The target is a glutaredoxin domain-containing protein.

Target sequence: MNAVIYSNGSQECERMASLLKSLGGEFHEYKLDQHFTKQQFQMEFGGDAHYPQCAIGNKHIGDLKETLKYLSDRGMLL

Starting nanobody, numbered sequentially along the chain: QLQLVESGGGLVQPGGSLRLSCEASGFSLSFYNMGWYRQAPGKQRELVAFITRFGRTNYADSVKGRFTISRDNAKNTVYLQMNSLRPEDTAIYYCATLGSLPGPGGGSDEYWGKGTPVTVSS

Predicted starting complex, target first:
Amino acid sequence: MNAVIYSNGSQECERMASLLKSLGGEFHEYKLDQHFTKQQFQMEFGGDAHYPQCAIGNKHIGDLKETLKYLSDRGMLL
Amino acid sequence: QLQLVESGGGLVQPGGSLRLSCEASGFSLSFYNMGWYRQAPGKQRELVAFITRFGRTNYADSVKGRFTISRDNAKNTVYLQMNSLRPEDTAIYYCATLGSLPGPGGGSDEYWGKGTPVTVSS
């Protein structure tokens, strides 16, 4: 799995990172103000988007809730 | 040779439609957020619409509901469908890459096309 997370360091971001690492494959974490700006994030995901945001294989999955649903629908959460 | 080439501009009557195309050569659009800008004589260049690598679109208020941006990464092309054209849409339209979030394969280079003129006149 080629997973990317855009993070601001919050507890939800840490939970998503731990979740995605547990699935195996490639994992890349990018951090606000280290690798990208708020303006870049808002352009990509919208002005009301919140952290974290996940992409898998160049597909935007969503925030933590949306990513959990995505994985649950595929039977990957056991 | 890395370039963006716009086409599809021309003269059209008010209420008419045009479809602009922007084809990249020498690099893959699949790694870039892409935008259409326009510049009328004596005015600042303005962003009209953009489409992200993930397919999210956004439009300037002045064109919402009339213009549609789309992309076809297999053809390395971005489109702007312009409907219900008005004289105030008269401008040179430019295709350009936009800055993207970092990622595997993500592009950061800035490329601009030469522009394609659009004239809406009765």
């Amino acid at each position: 799995m080629n997973a990317v997370i855009y993070s601001n360091g919050s507890q939800e971001c840490e939970r998503m990172a731990s979740l995605l690492k547990s699935l195996g494959g490639e994992f890349h974490e990018y951090k606000l103000d280290q690798h990208f700006t708020k303006q870049q994030f808002q352009m990509e995901f919208g002005g009301d988007a919140h952290y974290p945001q996940c992409a898998i294989g160049n597909k935007h999955i969503g925030d933590l809730k949306e990513t959990l649903k995505y994985l649950s629908d595929r039977g990957m959460l056991l | 040779q890395l370039q963006l080439v716009e086409s599809g501009g021309g003269l059209v009557q008010p209420g008419g439609s045009l479809r602009l195309s922007c084809e990249a050569s020498g690099f893959s659009l699949s790694f870039y957020n892409m935008g259409w800008y326009r510049q009328a004589p004596g005015k600042q260049r303005e962003l009209v619409a953009f489409i992200t690598r993930f397919g999210r679109t956004n439009y300037a208020d002045s064109v919402k509901g009339r213009f549609t941006i789309s992309r076809d990464n297999a053809k390395n092309t971005v489109y702007l469908q312009m409907n219900s054209l008005r004289p105030e849409d008269t401008a040179i339209y430019y295709c350009a890459t936009l800055g993207s979030l970092p990622g595997p394969g993500g592009g950061s280079d800035e490329y601009w096309g030469k522009g394609t003129p659009v004239t809406v006149s009765s």

Nothing here was measured in an assay: the structures and all effects on binding are a model's predictions.

Round 1 mutates the binder's phenylalanine 54 to tyrosine, in CDR2, and predicted affinity is essentially unchanged. Either ring lies against the target's Glu44, Phe45, Asn58, Lys59 and His60. The added hydroxyl finds no hydrogen-bond partner and contact with target Ala55 drops away. The starting design remains the current lead.

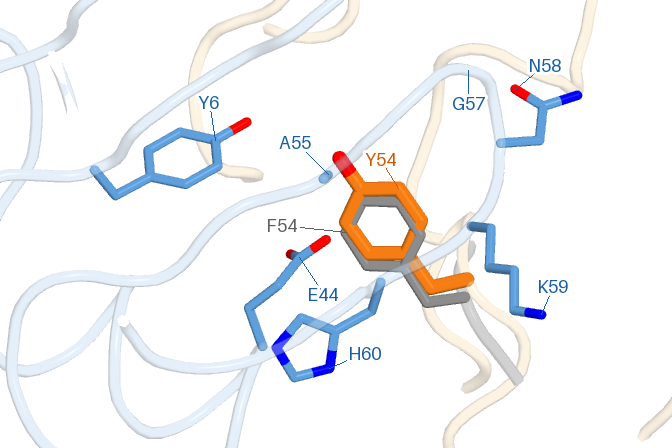
Phenylalanine 54 to tyrosine, with the old side chain in gray, the new one in orange and target residues, including Glu44, Asn58 and His60, in blue. The close-ups each come from a single predicted structure, whose polar contacts are dashed; the description keeps to bonds found in a majority of the models.

Round 2 changes leucine 98 to arginine and glycine 99 to arginine in the binder's CDR3. The modelled interface holds about level. Leu98 rests against target Met43, which Arg98 only grazes, and Arg99 finds no lasting partner. The two positive charges make no new interaction, and neither is kept.

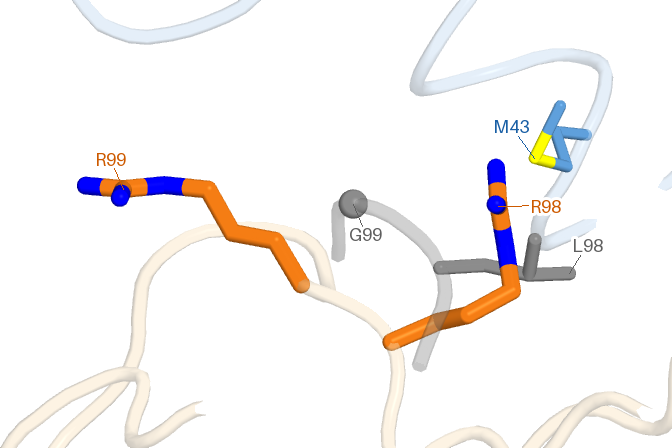
Leucine 98 to arginine and glycine 99 to arginine, beside target Met43.

Round 3 pairs glycine 99 to arginine with leucine 101 to phenylalanine in CDR3, a combination predicted to diminish binding. Arg99 again has no stable contact. Phe101 meets the same largely aromatic patch as leucine: target Tyr6, Phe36, Gln40, Phe41, Glu44 and Phe45. However, binder Pro102 no longer packs against target Tyr6, nor binder Pro104 against target His28. The loop may sit less snugly, though neither mutation can be singled out.

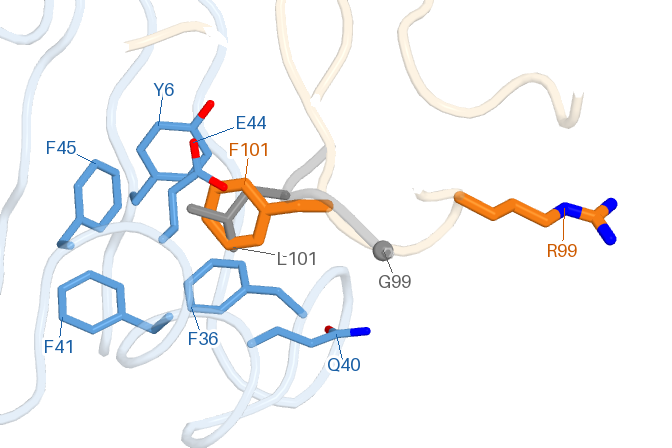
Glycine 99 to arginine and leucine 101 to phenylalanine, with target Tyr6, Phe36, Phe41 and Phe45.

In round 4, the binder's proline 102 to valine gives lower predicted affinity. This CDR3 proline makes a backbone hydrogen bond to target Tyr6 and nestles against Tyr6, Tyr30, His35 and Phe36. With valine, the binder cannot be placed reliably. Proline's ring restricts the backbone, so it may hold the loop in a shape that fits this surface.

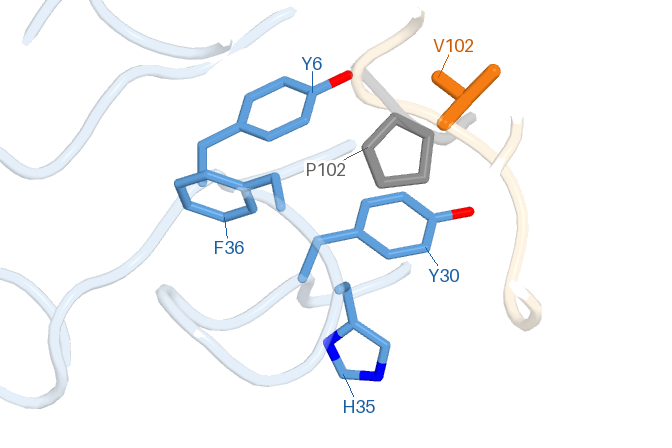
Proline 102 to valine, with target Tyr6, Tyr30, His35 and Phe36.

Round 5 takes proline 104 to leucine, further along CDR3, with little effect on predicted binding. The proline touches target Val4 and His28, whereas leucine lies against Tyr6 and Glu44. Binder Arg56 gains a hydrogen bond to the backbone of target Gln42, while binder Phe54 loses target Ala55. These exchanges seem to cancel, and proline stays.

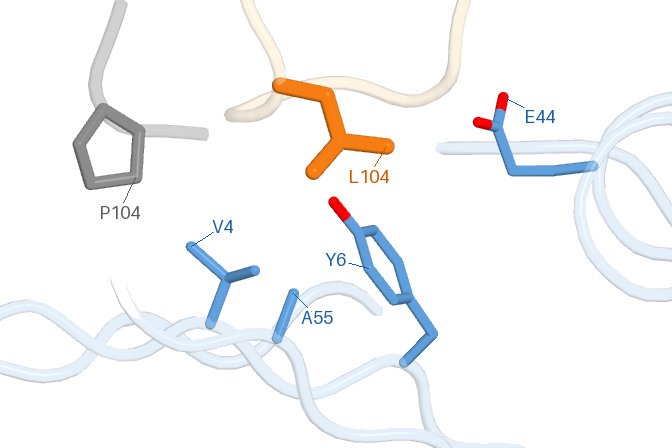
Proline 104 to leucine, with the old binder laid onto the new pose, near target Val4, Tyr6, Glu44 and Ala55.

Round 6 mutates the binder's leucine 101 to glycine, and the modelled interface deteriorates sharply. Glycine has no side chain to put against target Tyr6, Phe36, Phe41 and Phe45, and no trustworthy bound arrangement emerges. Burying nonpolar surface is a major driver of protein association, so Leu101 is probably a hydrophobic anchor.

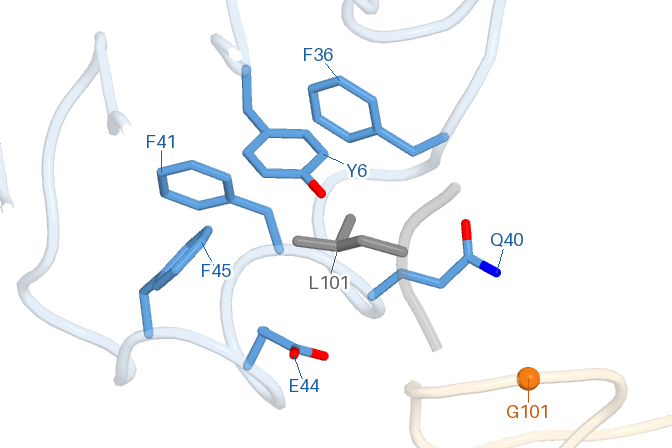
Leucine 101 to glycine, with the variant laid onto the earlier design's pose, among target Tyr6, Phe36, Phe41 and Phe45.

Round 7, serine 100 to asparagine in CDR3, leaves predicted affinity about where it was. Both polar residues merely brush target Gln40 and Glu44, so the larger amide appears to add nothing. The current lead is still the starting design.

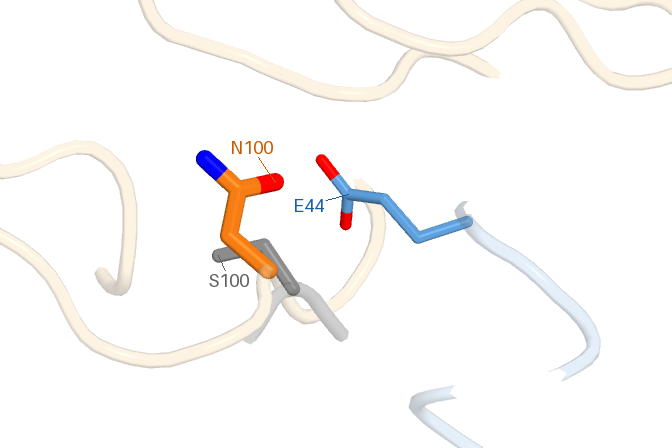
Serine 100 to asparagine, beside target Glu44.

Round 8 tries the binder's leucine 101 to phenylalanine alone, and the modelled interface is neither better nor worse. The ring keeps leucine's partners except target Phe41. The binder's prolines lose the same packing as in round 3, but its Ser100 gains a backbone hydrogen bond to target Gln40, perhaps compensating. Phenylalanine alone therefore does not account for that earlier decline. Leucine stays.

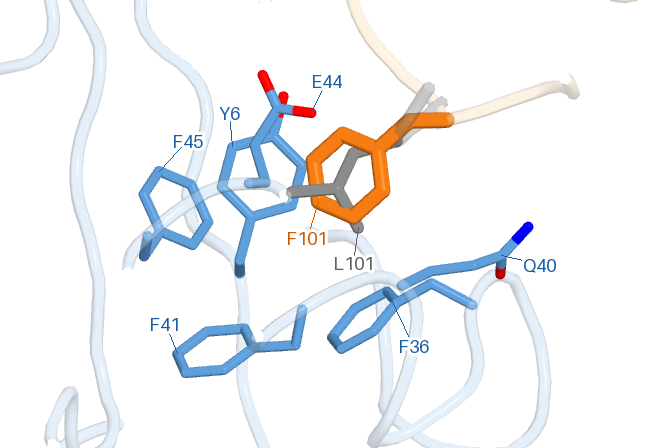
Leucine 101 to phenylalanine, with target Tyr6, Phe36, Gln40, Phe41 and Phe45.

Round 9 combines arginine 56 to serine in CDR2 with glycine 103 to threonine in CDR3. Predicted affinity hardly moves. Serine gives up arginine's hydrogen bond to the backbone of target Met43 and its packing against Phe45 and Gly46. Thr103 only skims target Tyr6 and Tyr30, while binder Pro104 gains contact with that Tyr30. Either Arg56 contributes little or its loss is offset, and the pair is not adopted.

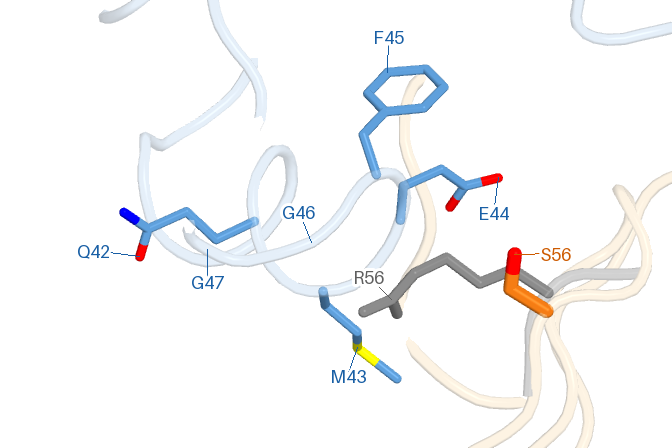
Arginine 56 to serine, with target Met43, Phe45 and Gly46.

Round 10 brings together the binder's phenylalanine 54 to tyrosine and serine 100 to glycine, and predicted affinity is higher. Tyr54 keeps all of phenylalanine's partners, adds packing and a hydrogen bond to target Tyr6, and bonds through its backbone to target Glu44. Gly100 makes a backbone hydrogen bond to target Gln40, and binder Arg53 gains a hydrogen bond to target Asn58.

Tyrosine alone was neutral in round 1, so glycine's flexibility may let both loops settle more favorably. Glycine has not been tried alone, however, and the credit belongs to the pair. Both mutations enter the current lead.

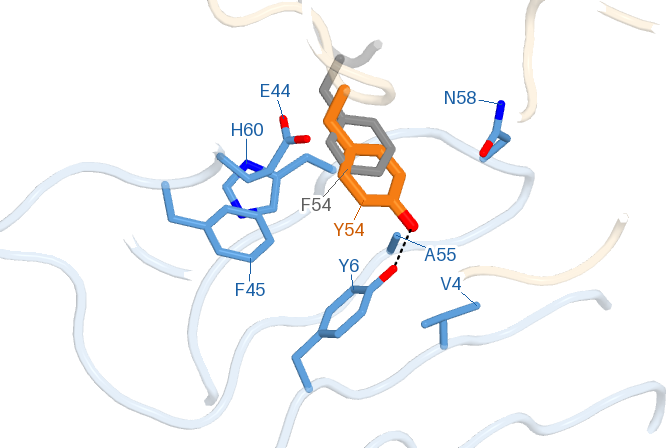
Phenylalanine 54 to tyrosine, with target Tyr6, Glu44, Phe45, Asn58 and His60.

In round 11, asparagine 33 to threonine in CDR1 is predicted to boost binding. In the current lead Asn33 only grazes target Met43 and Glu44, and threonine does the same, so local contacts do not explain the gain. Elsewhere, binder Gly103 acquires a backbone hydrogen bond to target Tyr30, while binder Arg53 loses its bond to target Asn58 and binder Leu101 loses target Phe41. The effect may be indirect. Thr33 is carried forward.

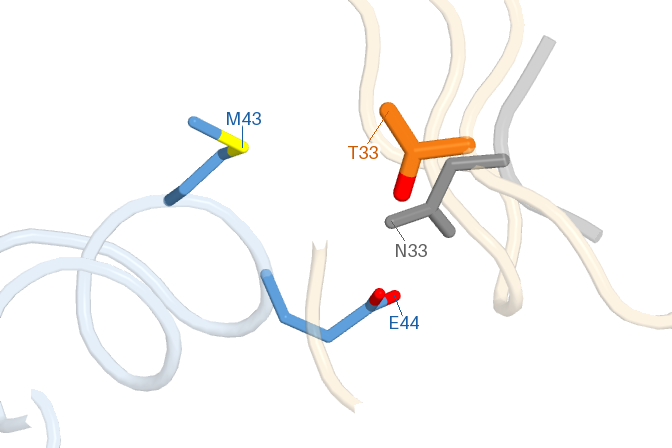
Asparagine 33 to threonine, near target Met43 and Glu44.

Round 12 changes arginine 53 to lysine in CDR2, and predicted affinity is lower. The positive charge and the backbone hydrogen bond to target Glu44 both survive, although binder Arg56 stops packing against that glutamate. Lysine's compact amine may be a poor substitute for arginine's broad, flat guanidinium group.

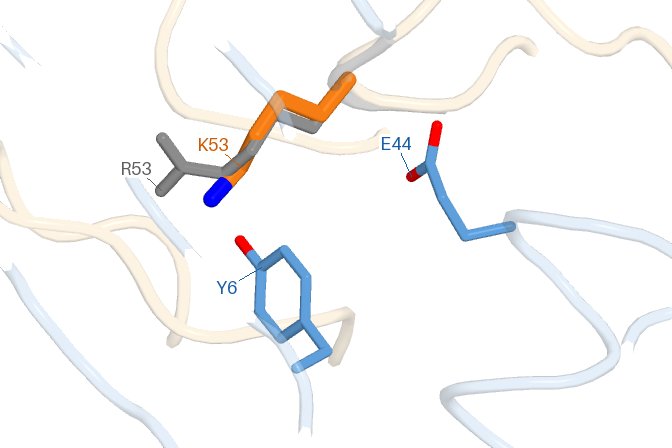
Arginine 53 to lysine, with target Tyr6 and Glu44.

With the binder's leucine 101 to proline in round 13, predicted affinity is far lower. Proline retains target Gln40 and Glu44 but loses the aromatic Tyr6, Phe36 and Phe45. Its ring folds back onto the backbone and probably lacks the reach that this patch requires, consistent with the glycine result in round 6.

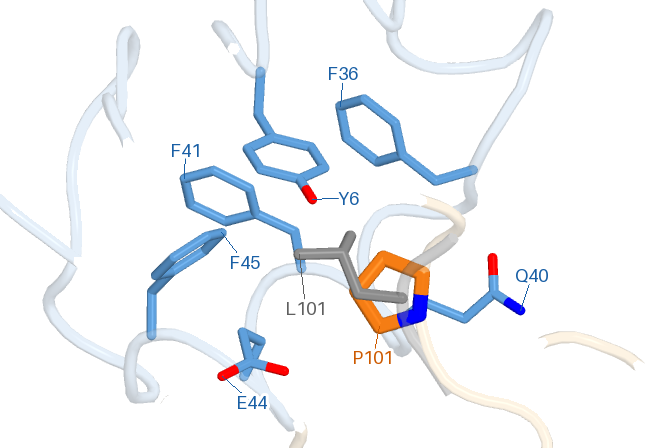
Leucine 101 to proline, with target Tyr6, Phe36, Gln40, Glu44 and Phe45.

Round 14 mutates glycine 103 to serine in CDR3, and the modelled interface deteriorates. The backbone hydrogen bond to target Tyr30 disappears. Binder Tyr54 also loses its bond and packing with target Tyr6, and binder Arg53 its backbone bond to target Glu44. New contacts with target Lys59 and Met43 apparently fail to compensate. In this lead, the loop may need a backbone shape that glycine adopts most easily.

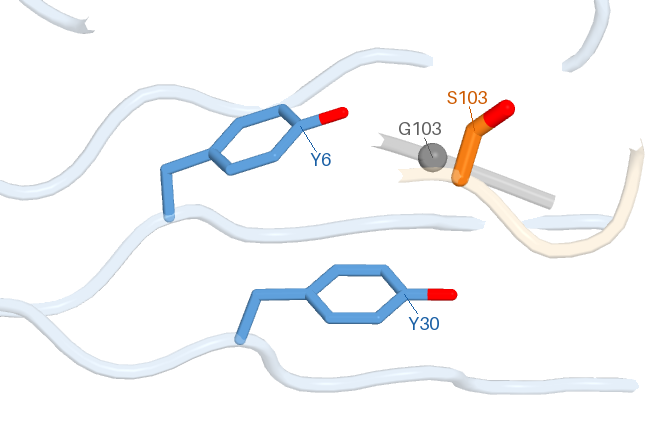
Glycine 103 to serine, beside target Tyr6 and Tyr30.

Round 15, the binder's arginine 53 to asparagine, is predicted to diminish binding. The backbone bond to target Glu44 persists. Binder Leu101 and Pro102 gain packing with target Phe41 and Tyr6 respectively, while binder Pro104 loses target Tyr30. These shifts offer no clear explanation, and since lysine also fell short, charge alone is unlikely to be arginine's advantage.

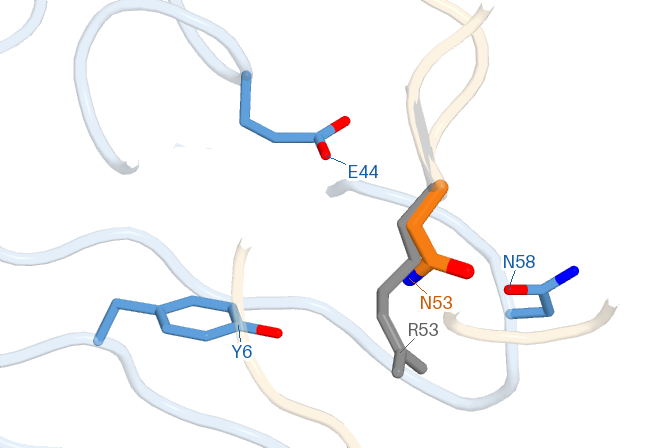
Arginine 53 to asparagine, with target Tyr6, Glu44 and Asn58.

Round 16 changes the binder's leucine 101 to isoleucine, and the modelled interface improves. Isoleucine keeps target Tyr6, Phe36, Glu44 and Phe45, and trades polar Gln40 for aromatic Phe41. Binder Arg56 also gains packing against target Phe45. Isoleucine is the same size as leucine but branches closer to the backbone, a shape that may fit these rings better. Ile101 joins the current lead.

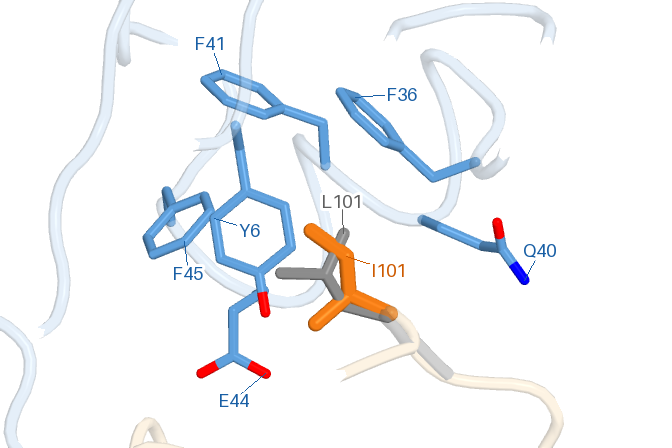
Leucine 101 to isoleucine, among target Tyr6, Phe36, Phe41 and Phe45.

In round 17, threonine 52 to arginine in CDR2 is predicted to diminish binding greatly. Both residues lie against target Met43 and Glu44, but threonine's hydrogen bond to Glu44 gives way to one with the Met43 backbone, and binder Ile101 loses target Phe41. A nearby glutamate does not guarantee that a positive charge helps: this spot seems to suit a small hydrogen-bonding side chain.

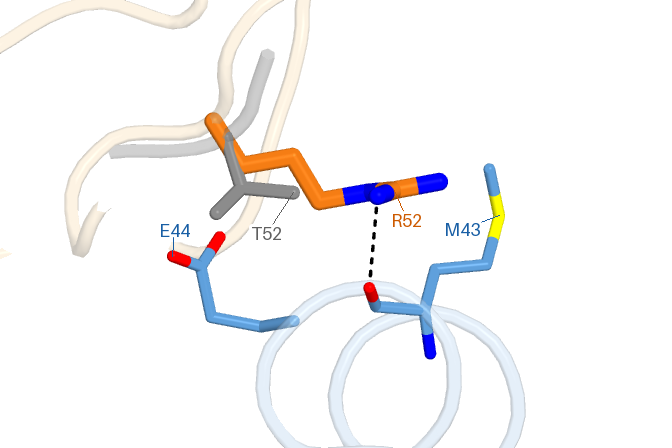
Threonine 52 to arginine, with target Met43 and Glu44.

Round 18 repeats the binder's arginine 53 to lysine, now alongside Ile101, and predicted affinity is again lower. The backbone bond to target Glu44 remains, and binder Pro102 even gains contact with target His35. The contacts do not account for the drop, but the preference for arginine holds in two backgrounds.

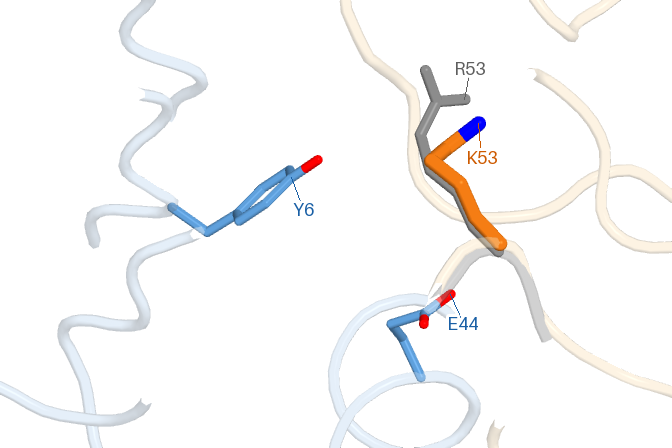
Arginine 53 to lysine, near target Tyr6 and Glu44.

Round 19 makes two CDR3 mutations, glycine 99 to serine and proline 102 to asparagine. The modelled interface deteriorates. Ser99 gains a hydrogen bond to target Gln40, but Asn102 keeps neither proline's backbone bond to target Tyr6 nor its packing against Tyr30 and Phe36. Binder Pro104 also leaves target Val4 and His28. Round 4 makes the loss of proline the likelier cause, though serine's own effect is unknown.

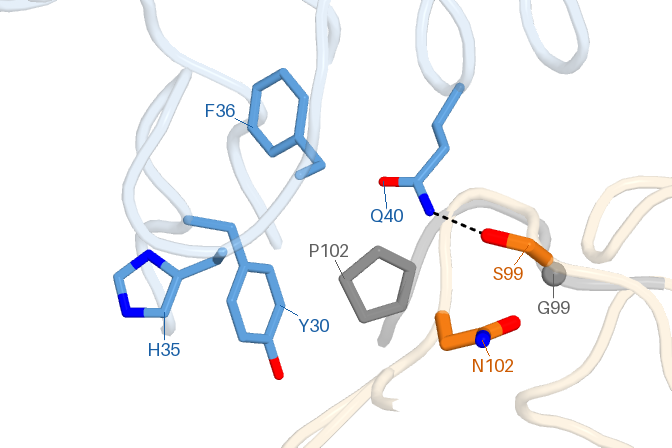
Glycine 99 to serine and proline 102 to asparagine, with target Tyr30, His35, Phe36 and Gln40.

The best design is the lead from round 16, whose predicted affinity is far higher than the starting nanobody's. It carries asparagine 33 to threonine, phenylalanine 54 to tyrosine, serine 100 to glycine and leucine 101 to isoleucine, and its interface is modelled with confidence.

Final sequence: QLQLVESGGGLVQPGGSLRLSCEASGFSLSFYTMGWYRQAPGKQRELVAFITRYGRTNYADSVKGRFTISRDNAKNTVYLQMNSLRPEDTAIYYCATLGGIPGPGGGSDEYWGKGTPVTVSS

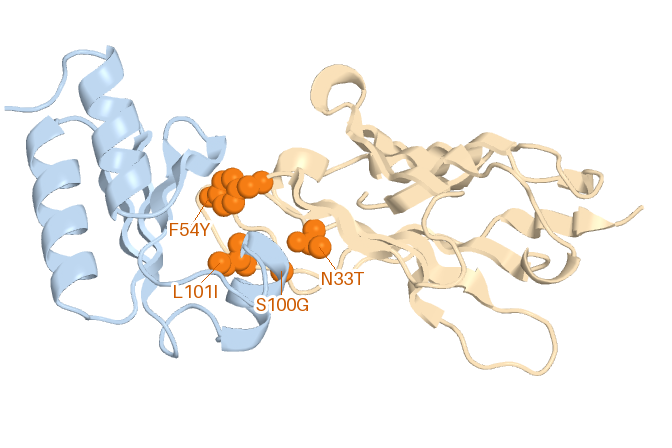
The whole final complex, with the target in pale blue, the binder in pale orange and the side chains that differ from the start as orange spheres.

Against this target, the predictions favor a binder whose CDR3 sets a substantial hydrophobic side chain among the target's Tyr6, Phe36, Phe41 and Phe45. At binder position 101, isoleucine does best, with leucine and phenylalanine tolerated. Around it they favor Pro102 and Gly103, whose backbones bond to target Tyr6 and Tyr30.

In CDR2, the predictions favor small, polar Thr52 against target Glu44, arginine at 53, and a tyrosine at 54 that bonds to target Tyr6, a gain seen only together with binder Gly100. Threonine at CDR1 position 33 helps for reasons the contacts leave unclear. Binder positions 56, 98 and 104 appear more forgiving, each on the evidence of a single variant.

The changes to avoid most, by these predictions, are glycine or proline at binder position 101 and arginine at 52. Replacing the binder's Pro102 or Arg53, or putting serine at 103, is also expected to weaken binding, and arginines at 98 and 99 bring no predicted benefit.